# Varying a nanobody against a Sulfuricurvum plasmid stabilization protein

A binder that covers a mixed surface must bury its greasy side chains while compensating the polar groups it strips of water. This site on a plasmid stabilization protein from Sulfuricurvum posed that problem, with aromatic and aliphatic residues lying among charged ones. Every structure and binding outcome here was computed, and none came from an experiment.

Target sequence: MPHNIVYLEHAYTDLEIILDHIAEDSPSRAVEYLEFLKNGISKLSDFPHLGVMCKRKHIRRECRVLIIENYLVFYKIDEIVPTVIIGRVLHRSINYKTKKLF

Starting nanobody: EVQLVESGGRLVRTGGSLRLSCAASGDTSSIELVGWFRQAPGKEREVVAEIIWIDGDTWHADFVKGRFTISRDNAKNTVYLQMNSLKPEDTAVYYCAAAARTPSGHYDPHWGQGTQVTVSS

Here is the predicted structure of the unmutated complex.
Amino acid sequence: MPHNIVYLEHAYTDLEIILDHIAEDSPSRAVEYLEFLKNGISKLSDFPHLGVMCKRKHIRRECRVLIIENYLVFYKIDEIVPTVIIGRVLHRSINYKTKKLF
Amino acid sequence: EVQLVESGGRLVRTGGSLRLSCAASGDTSSIELVGWFRQAPGKEREVVAEIIWIDGDTWHADFVKGRFTISRDNAKNTVYLQMNSLKPEDTAVYYCAAAARTPSGHYDPHWGQGTQVTVSS
């Protein structure tokens, strides 16, 4: 069974901030880019281990990071109920080591 | 484009062992992860094991832990699934699949055709 993809509240908020930022210049580009990000994240349904482990990014938490262009998608995997839990979607320039990820 | 060909599926007895191979060809430099999947008749496809191409890190599903091992031969662009202590419930078509990075920065899945594994009582 493929893993379900679940976005936590913070991840939804992150995506809204990204959408709003781009939409200041172009609402149509914002929608297209949001779909681009969601489509990339959807690949985790079959390939949940595609992201690098957070420890390889020097983050001392049990999580993984999928990189889509300039965005880091922080997620973890529940193997009992096969689910990919998306915690944050952050631009790579943000100091993510100081942020709550889940 | 990436092509994947599985081989090695056959009939084995309960408790037996089998090694599956997944040979990758084409634009293999774009591959980031390869996984083994299985699908039994009337059931949904499930992930069995995955290996990250660049560093060789592996993951195995709990239902195969201690029995199955994913590995790769970098020189041959080939991924293996060593299957030990086989059970009748391991009977399925086994597929390999690769997640390959596209020029646009996304990941495209590439699936093999599958190889049948049958475990008899």

Numbering is sequential along each chain, with no antibody scheme. Each trial mutated the best design so far, called the reference, and was compared with it.

## Trial 1: D55Y/R101G

Binder Asp55, in CDR2, formed a salt bridge with target Arg56, while Arg101, in CDR3, grazed target Ile67. With D55Y/R101G engineered in, the nanobody was predicted to be a far looser partner. No reliable pose emerged. Losing the salt bridge may have mattered, but neither mutation was tested alone.

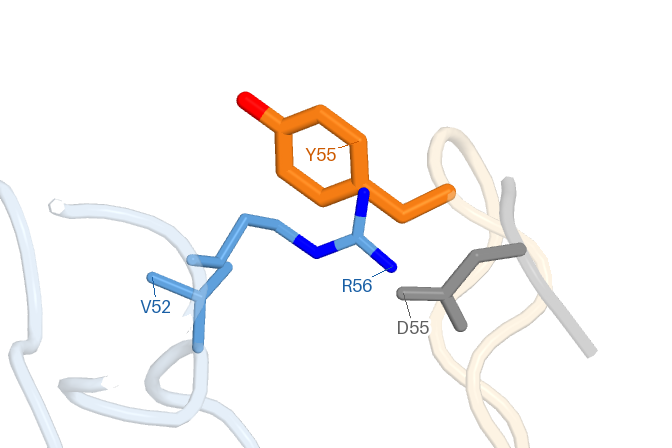
D55Y beside target Val52 and Arg56, with the old side chain gray, the new one orange and target residues blue. These views use one predicted model apiece and draw its polar contacts as dashes; the text counts only contacts that most of the models share.

## Trial 2: W59K

Binder Trp59, in CDR2, lay against target His49 and Glu79 and hydrogen-bonded to both. The computed verdict on W59K was worsened binding. The variant could not be placed confidently. Although lysine could in principle pair with Glu79, its flexible, charged chain probably replaced the broad indole surface poorly.

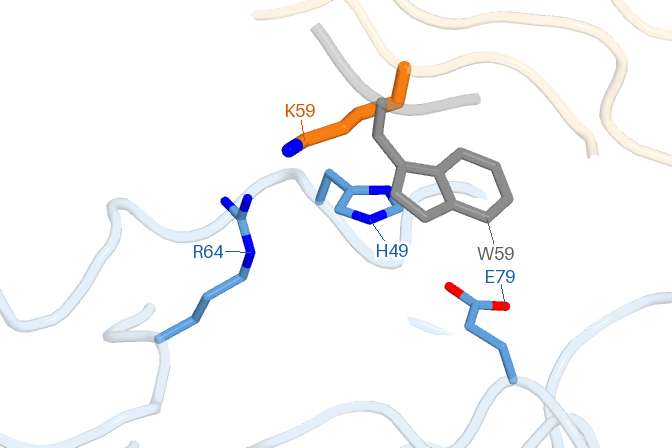
W59K with target His49, Arg64 and Glu79.

## Trial 3: Y107F

Binder Tyr107, in CDR3, rested on target Leu50 and Leu66. With Y107F, the target was expected to be held about equally tightly. Phenylalanine kept both contacts, suggesting that the hydroxyl was dispensable. Elsewhere, binder Arg101 gained a hydrogen bond to the target's Ile67 backbone, and binder Glu44 left target Met1. The reference retained tyrosine.

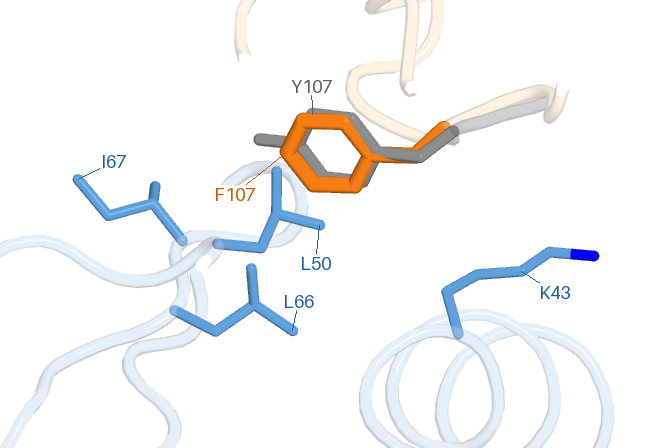
Y107F with target Lys43, Leu50, Leu66 and Ile67.

## Trial 4: Y107M

Y107M replaced the same ring, lying on target Leu50 and Leu66, with a flexible thioether chain. Predicted binding was far worse than that of the reference, and no dependable complex was obtained. Since phenylalanine had sufficed, the position seemed to need a ring's shape or rigidity as well as hydrophobicity.

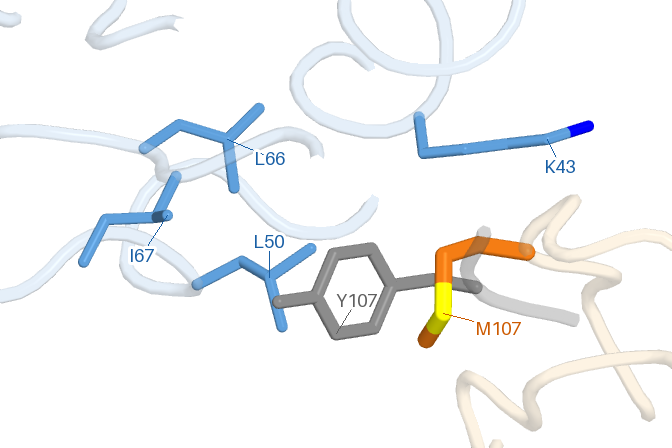
Y107M with target Lys43, Leu50, Leu66 and Ile67.

## Trial 5: D57S

Binder Asp57, in CDR2, only brushed target Met53 and Arg56. In the modelling, D57S appeared neutral and was not kept. Serine made no consistent target contact, although binder Glu44 reached target Pro2 and binder Arg101 hydrogen-bonded to the target's Ile67 backbone. The carboxylate apparently contributed little in this design.

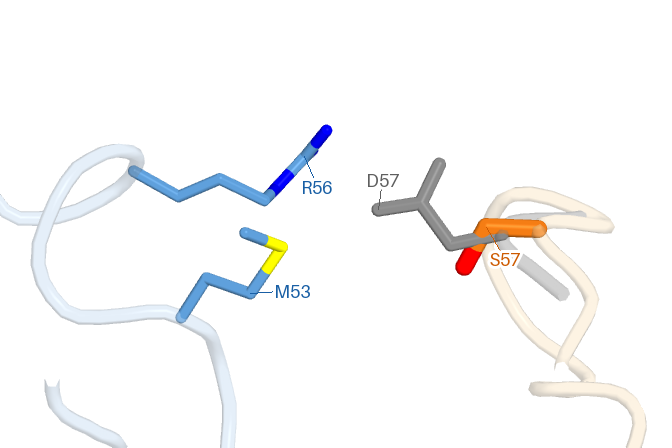
D57S near target Met53 and Arg56.

## Trial 6: W59S

W59S exchanged the binder indole that covered target His49 and Glu79 for a small polar side chain. The predicted effect on binding was strongly negative, and the pose became uncertain. Serine cost more than lysine had, consistent with a need for nonpolar bulk, some of which lysine's methylene groups could supply.

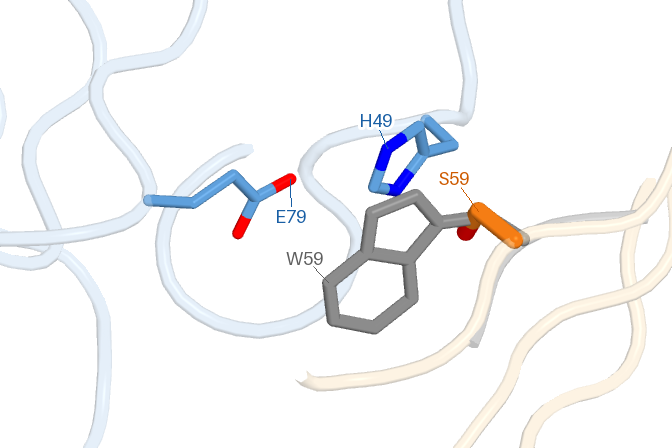
W59S beside target His49 and Glu79.

## Trial 7: Y107L

Y107L put a branched aliphatic group where the binder's tyrosine met target Leu50 and Leu66. This mutation was predicted to make the nanobody a much looser partner. No trustworthy pose remained. Alongside the methionine and phenylalanine results, this suggested that the target's leucines were best covered by a flat aromatic face.

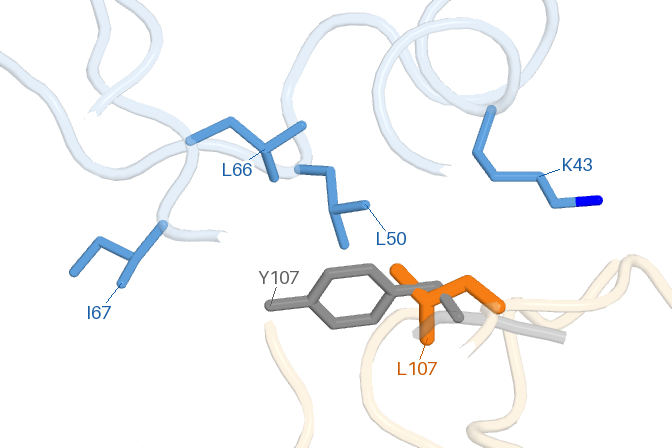
Y107L with target Lys43, Leu50, Leu66 and Ile67.

## Trial 8: A99K

Binder Ala99, in CDR3, set its methyl group against target Phe47 and Leu50. For A99K, the computed verdict was greatly worsened binding. The nanobody had no convincing placement. Lysine probably crowded this close contact, and would also have brought a charge into nonpolar surroundings.

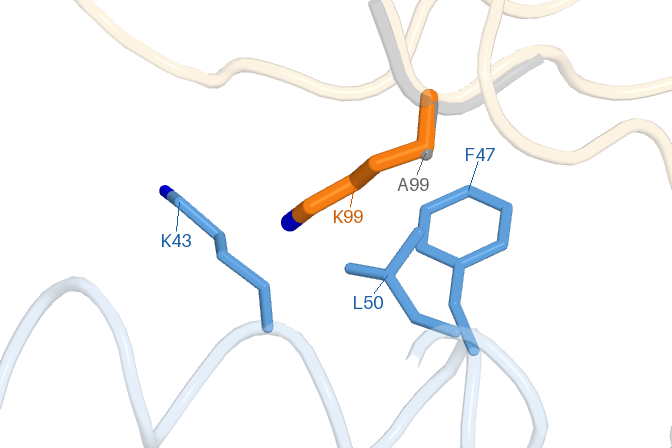
A99K, with the variant laid onto the earlier design's pose, near target Lys43, Phe47 and Leu50.

## Trial 9: P109A

Binder Pro109, late in CDR3, touched target Phe47. With P109A, the target was expected to be held more tightly, and this variant became the reference. Alanine preserved the contact, while binder Asp55 stopped packing against target Arg56. The contacts did not explain the gain, though removing proline's backbone constraint may have let the loop settle better.

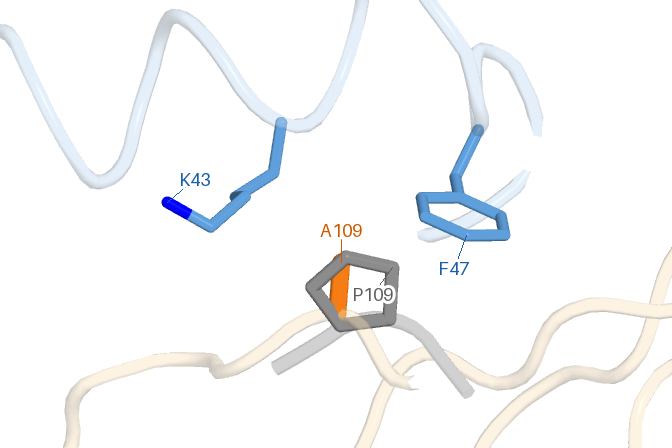
P109A beside target Lys43 and Phe47.

## Trial 10: E50L

Binder Glu50, in CDR2, lay against target Phe47 and Pro48 and hydrogen-bonded to the backbone and side chain of target His49. After E50L, predicted binding was far worse than that of the reference. The pose was unresolved. Leucine's side chain cannot form hydrogen bonds, so it may have covered polar target groups without satisfying them.

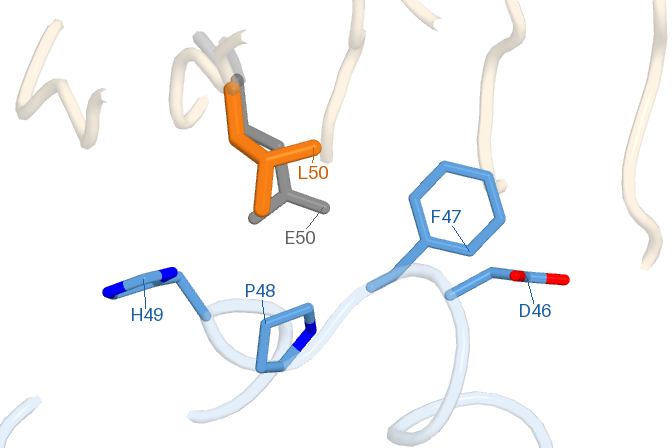
E50L with target Asp46, Phe47, Pro48 and His49.

## Trial 11: A99W

A99W introduced a large aromatic group where the binder's alanine met target Phe47 and Leu50. In the modelling, it appeared to compromise binding severely, leaving no credible pose. Because charged lysine and uncharged tryptophan both fared badly, lack of room was the simplest explanation.

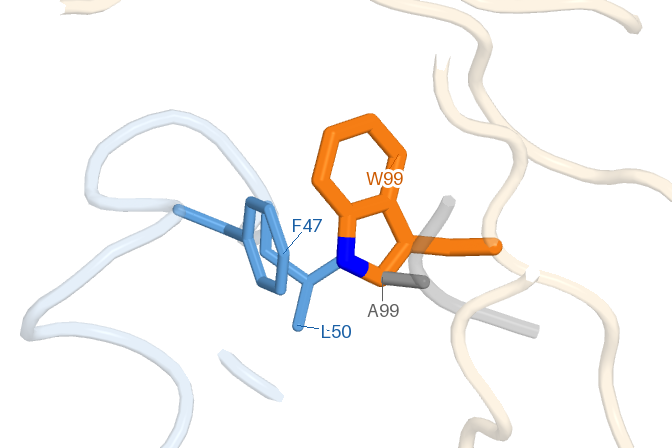
A99W beside target Phe47 and Leu50.

## Trial 12: L33I/G105Y

Binder Leu33, in CDR1, contacted target Phe47, His49 and Leu50, while Gly105, in CDR3, shared a backbone hydrogen bond with target Glu69. The predicted effect of L33I/G105Y on binding was positive, and both mutations were carried forward.

Ile33 kept leucine's partners, and Tyr105 retained the backbone bond while adding packing against target Ile67 and Glu69. Binder Glu32 reached target Leu50, but binder His106 lost its hydrogen bond to target Asn39, and binder Ala109 left target Phe47. The added aromatic surface plausibly helped, although the credit could not be divided between the mutations.

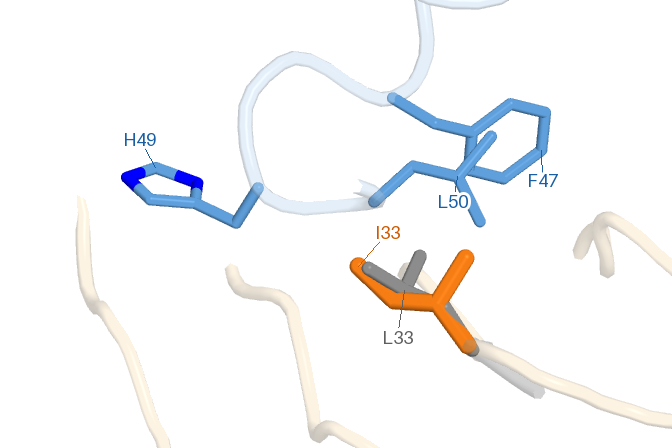
L33I with target Phe47, His49 and Leu50.

## Trial 13: H106N

Binder His106, in CDR3, lay along a target helix at Phe36, Asn39 and Gly40, hydrogen-bonding to the backbone of Phe36 and Gly40. With H106N engineered in, the nanobody was predicted to be a tighter partner and became the reference.

Asn106 kept the Phe36 backbone bond and nestled against target Phe36 and Ile68, while binder Ser104 also reached Phe36. The smaller amide may have fitted better between helix and strand while preserving a polar anchor.

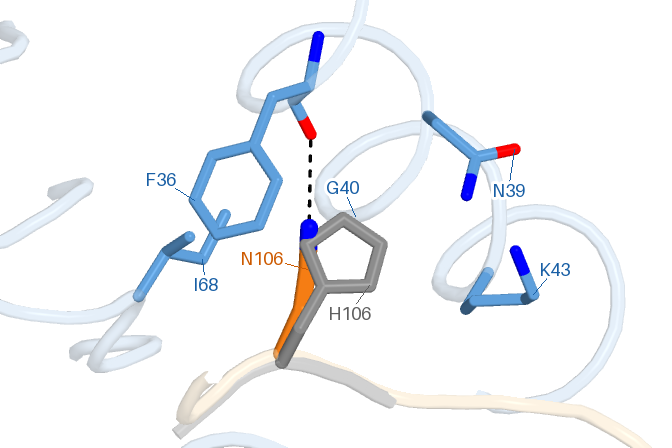
H106N with target Phe36, Asn39, Gly40, Lys43 and Ile68.

## Trial 14: W59L/S104L

Binder Trp59 now touched target His49 and Glu79 without hydrogen bonds, and Ser104, in CDR3, touched target Phe36. The computed verdict on W59L/S104L was steady binding, so neither mutation was kept.

Leu59 retained only His49, Leu104 stayed on Phe36, and binder Glu50 shifted some packing from target Phe47 to His49. Leucine may have supplied the nonpolar bulk that position 59 needed, although compensation by S104L could not be excluded.

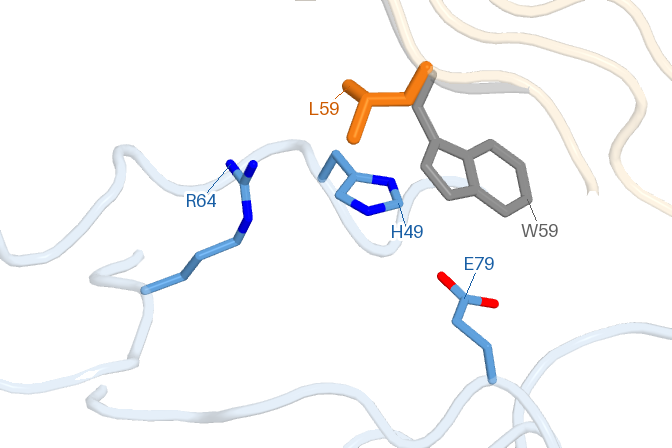
W59L with target His49, Arg64 and Glu79.

## Trial 15: E32Q

Binder Glu32, in CDR1, leaned on target Leu50. With E32Q, the target was expected to be held about as tightly, and the reference stood. Glutamine only skimmed Leu50, suggesting that neither the charge nor this contact mattered much.

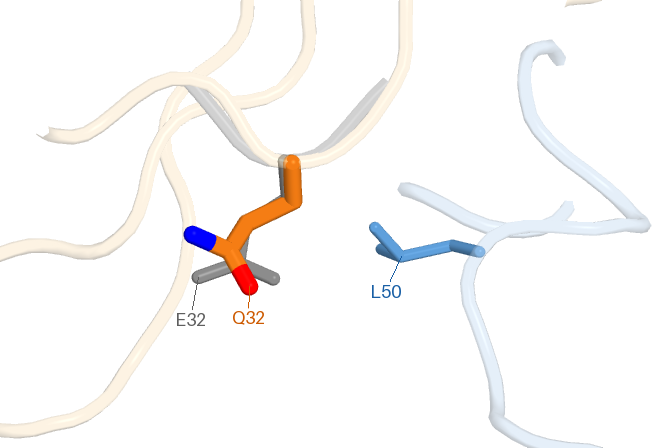
E32Q near target Leu50.

## Trial 16: I33A

Binder Ile33 fitted against Phe47, His49 and Leu50 in the target loop. After I33A, modelled binding fell far below that of the reference. Alanine lost those partners and merely grazed target Val52. Binder Glu32, Glu44 and Ala97 also parted from target Leu50, Met1 and Phe47, respectively. A larger aliphatic side chain therefore seemed to help seat the wider interface.

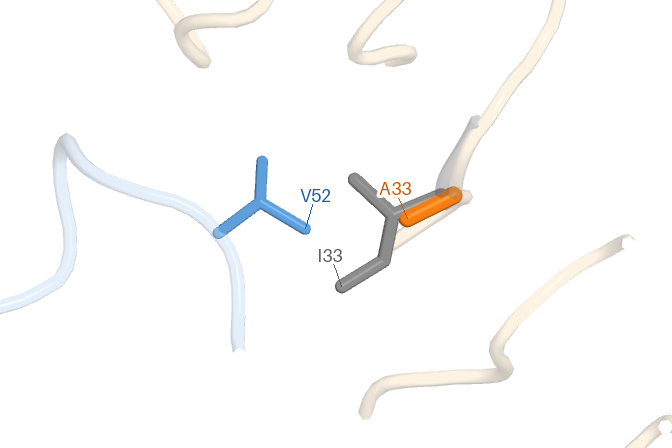
I33A near target Val52, with the old binder laid onto the new pose.

## Trial 17: E50Y

E50Y replaced the binder glutamate that contacted target Phe47 and Pro48 and hydrogen-bonded to His49. In the predictions, it appeared neutral and was not retained. Tyrosine spread across target Asp46, Phe47, Pro48 and His49 and hydrogen-bonded to the Asp46 backbone. Unlike leucine, both tolerated residues could bond to the target's main chain, which may have been the essential property.

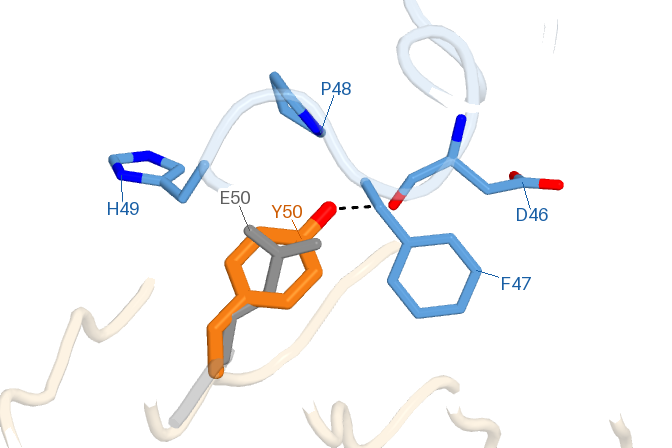
E50Y with target Asp46, Phe47, Pro48 and His49.

## Trial 18: I52D

Binder Ile52, in CDR2, made only glancing contact with target His49 and Arg64. The predicted effect of I52D on binding was neutral, and isoleucine stayed. Aspartate found no lasting partner, even in Arg64, suggesting that this position was peripheral.

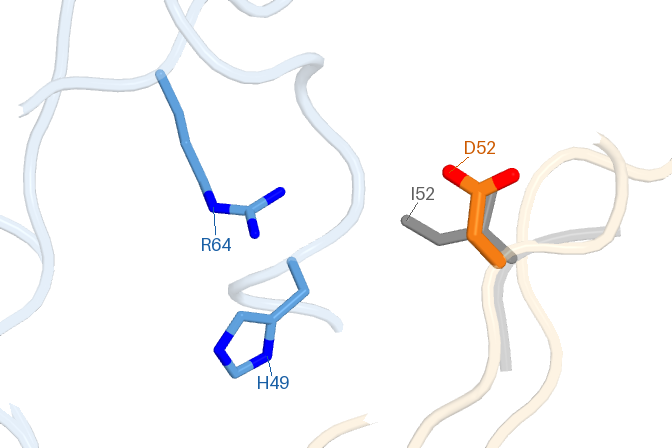
I52D near target His49 and Arg64.

## The resulting design: L33I/G105Y/H106N/P109A

The best design was the reference established in trial 13. It ranked far above the start in predicted binding, and its interface was modelled with confidence.

Final sequence: EVQLVESGGRLVRTGGSLRLSCAASGDTSSIEIVGWFRQAPGKEREVVAEIIWIDGDTWHADFVKGRFTISRDNAKNTVYLQMNSLKPEDTAVYYCAAAARTPSYNYDAHWGQGTQVTVSS

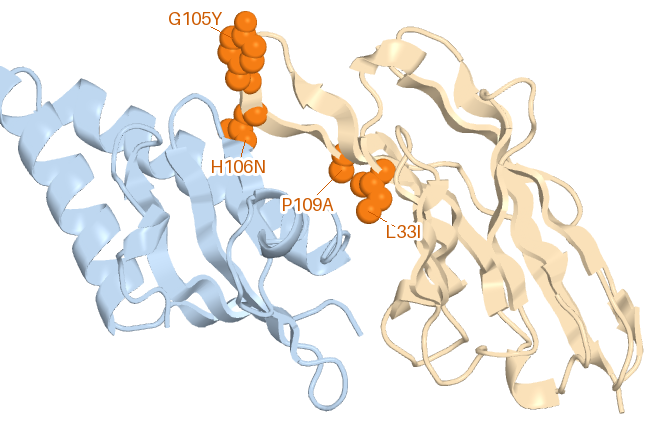
The whole final complex, with the target pale blue, the binder pale orange and side chains that differ from the start as orange spheres.

## What this target wants from a binder

The predictions favored a close nonpolar fit around target Phe47, Leu50 and Leu66. On the binder, this meant isoleucine or leucine at 33, a small alanine at 99 and an aromatic ring at 107. Position 50 suited a side chain able to hydrogen-bond to the target backbone, either glutamate or tyrosine, while 59 called for hydrophobic bulk against target His49.

In CDR3, the models preferred Asn106 and Ala109, together with Tyr105, which was tested only alongside Ile33. The final model also had salt bridges from binder Asp55 and Asp57 to target Arg56, and from framework Arg45 to target Asp46, although none was shown to be individually necessary. Binder positions 32, 52 and 57 tolerated the mutations tried.

The predictions argued against shrinking 33 to alanine, enlarging 99, removing the ring at 107, placing leucine at 50, putting serine or lysine at 59, or combining D55Y with R101G.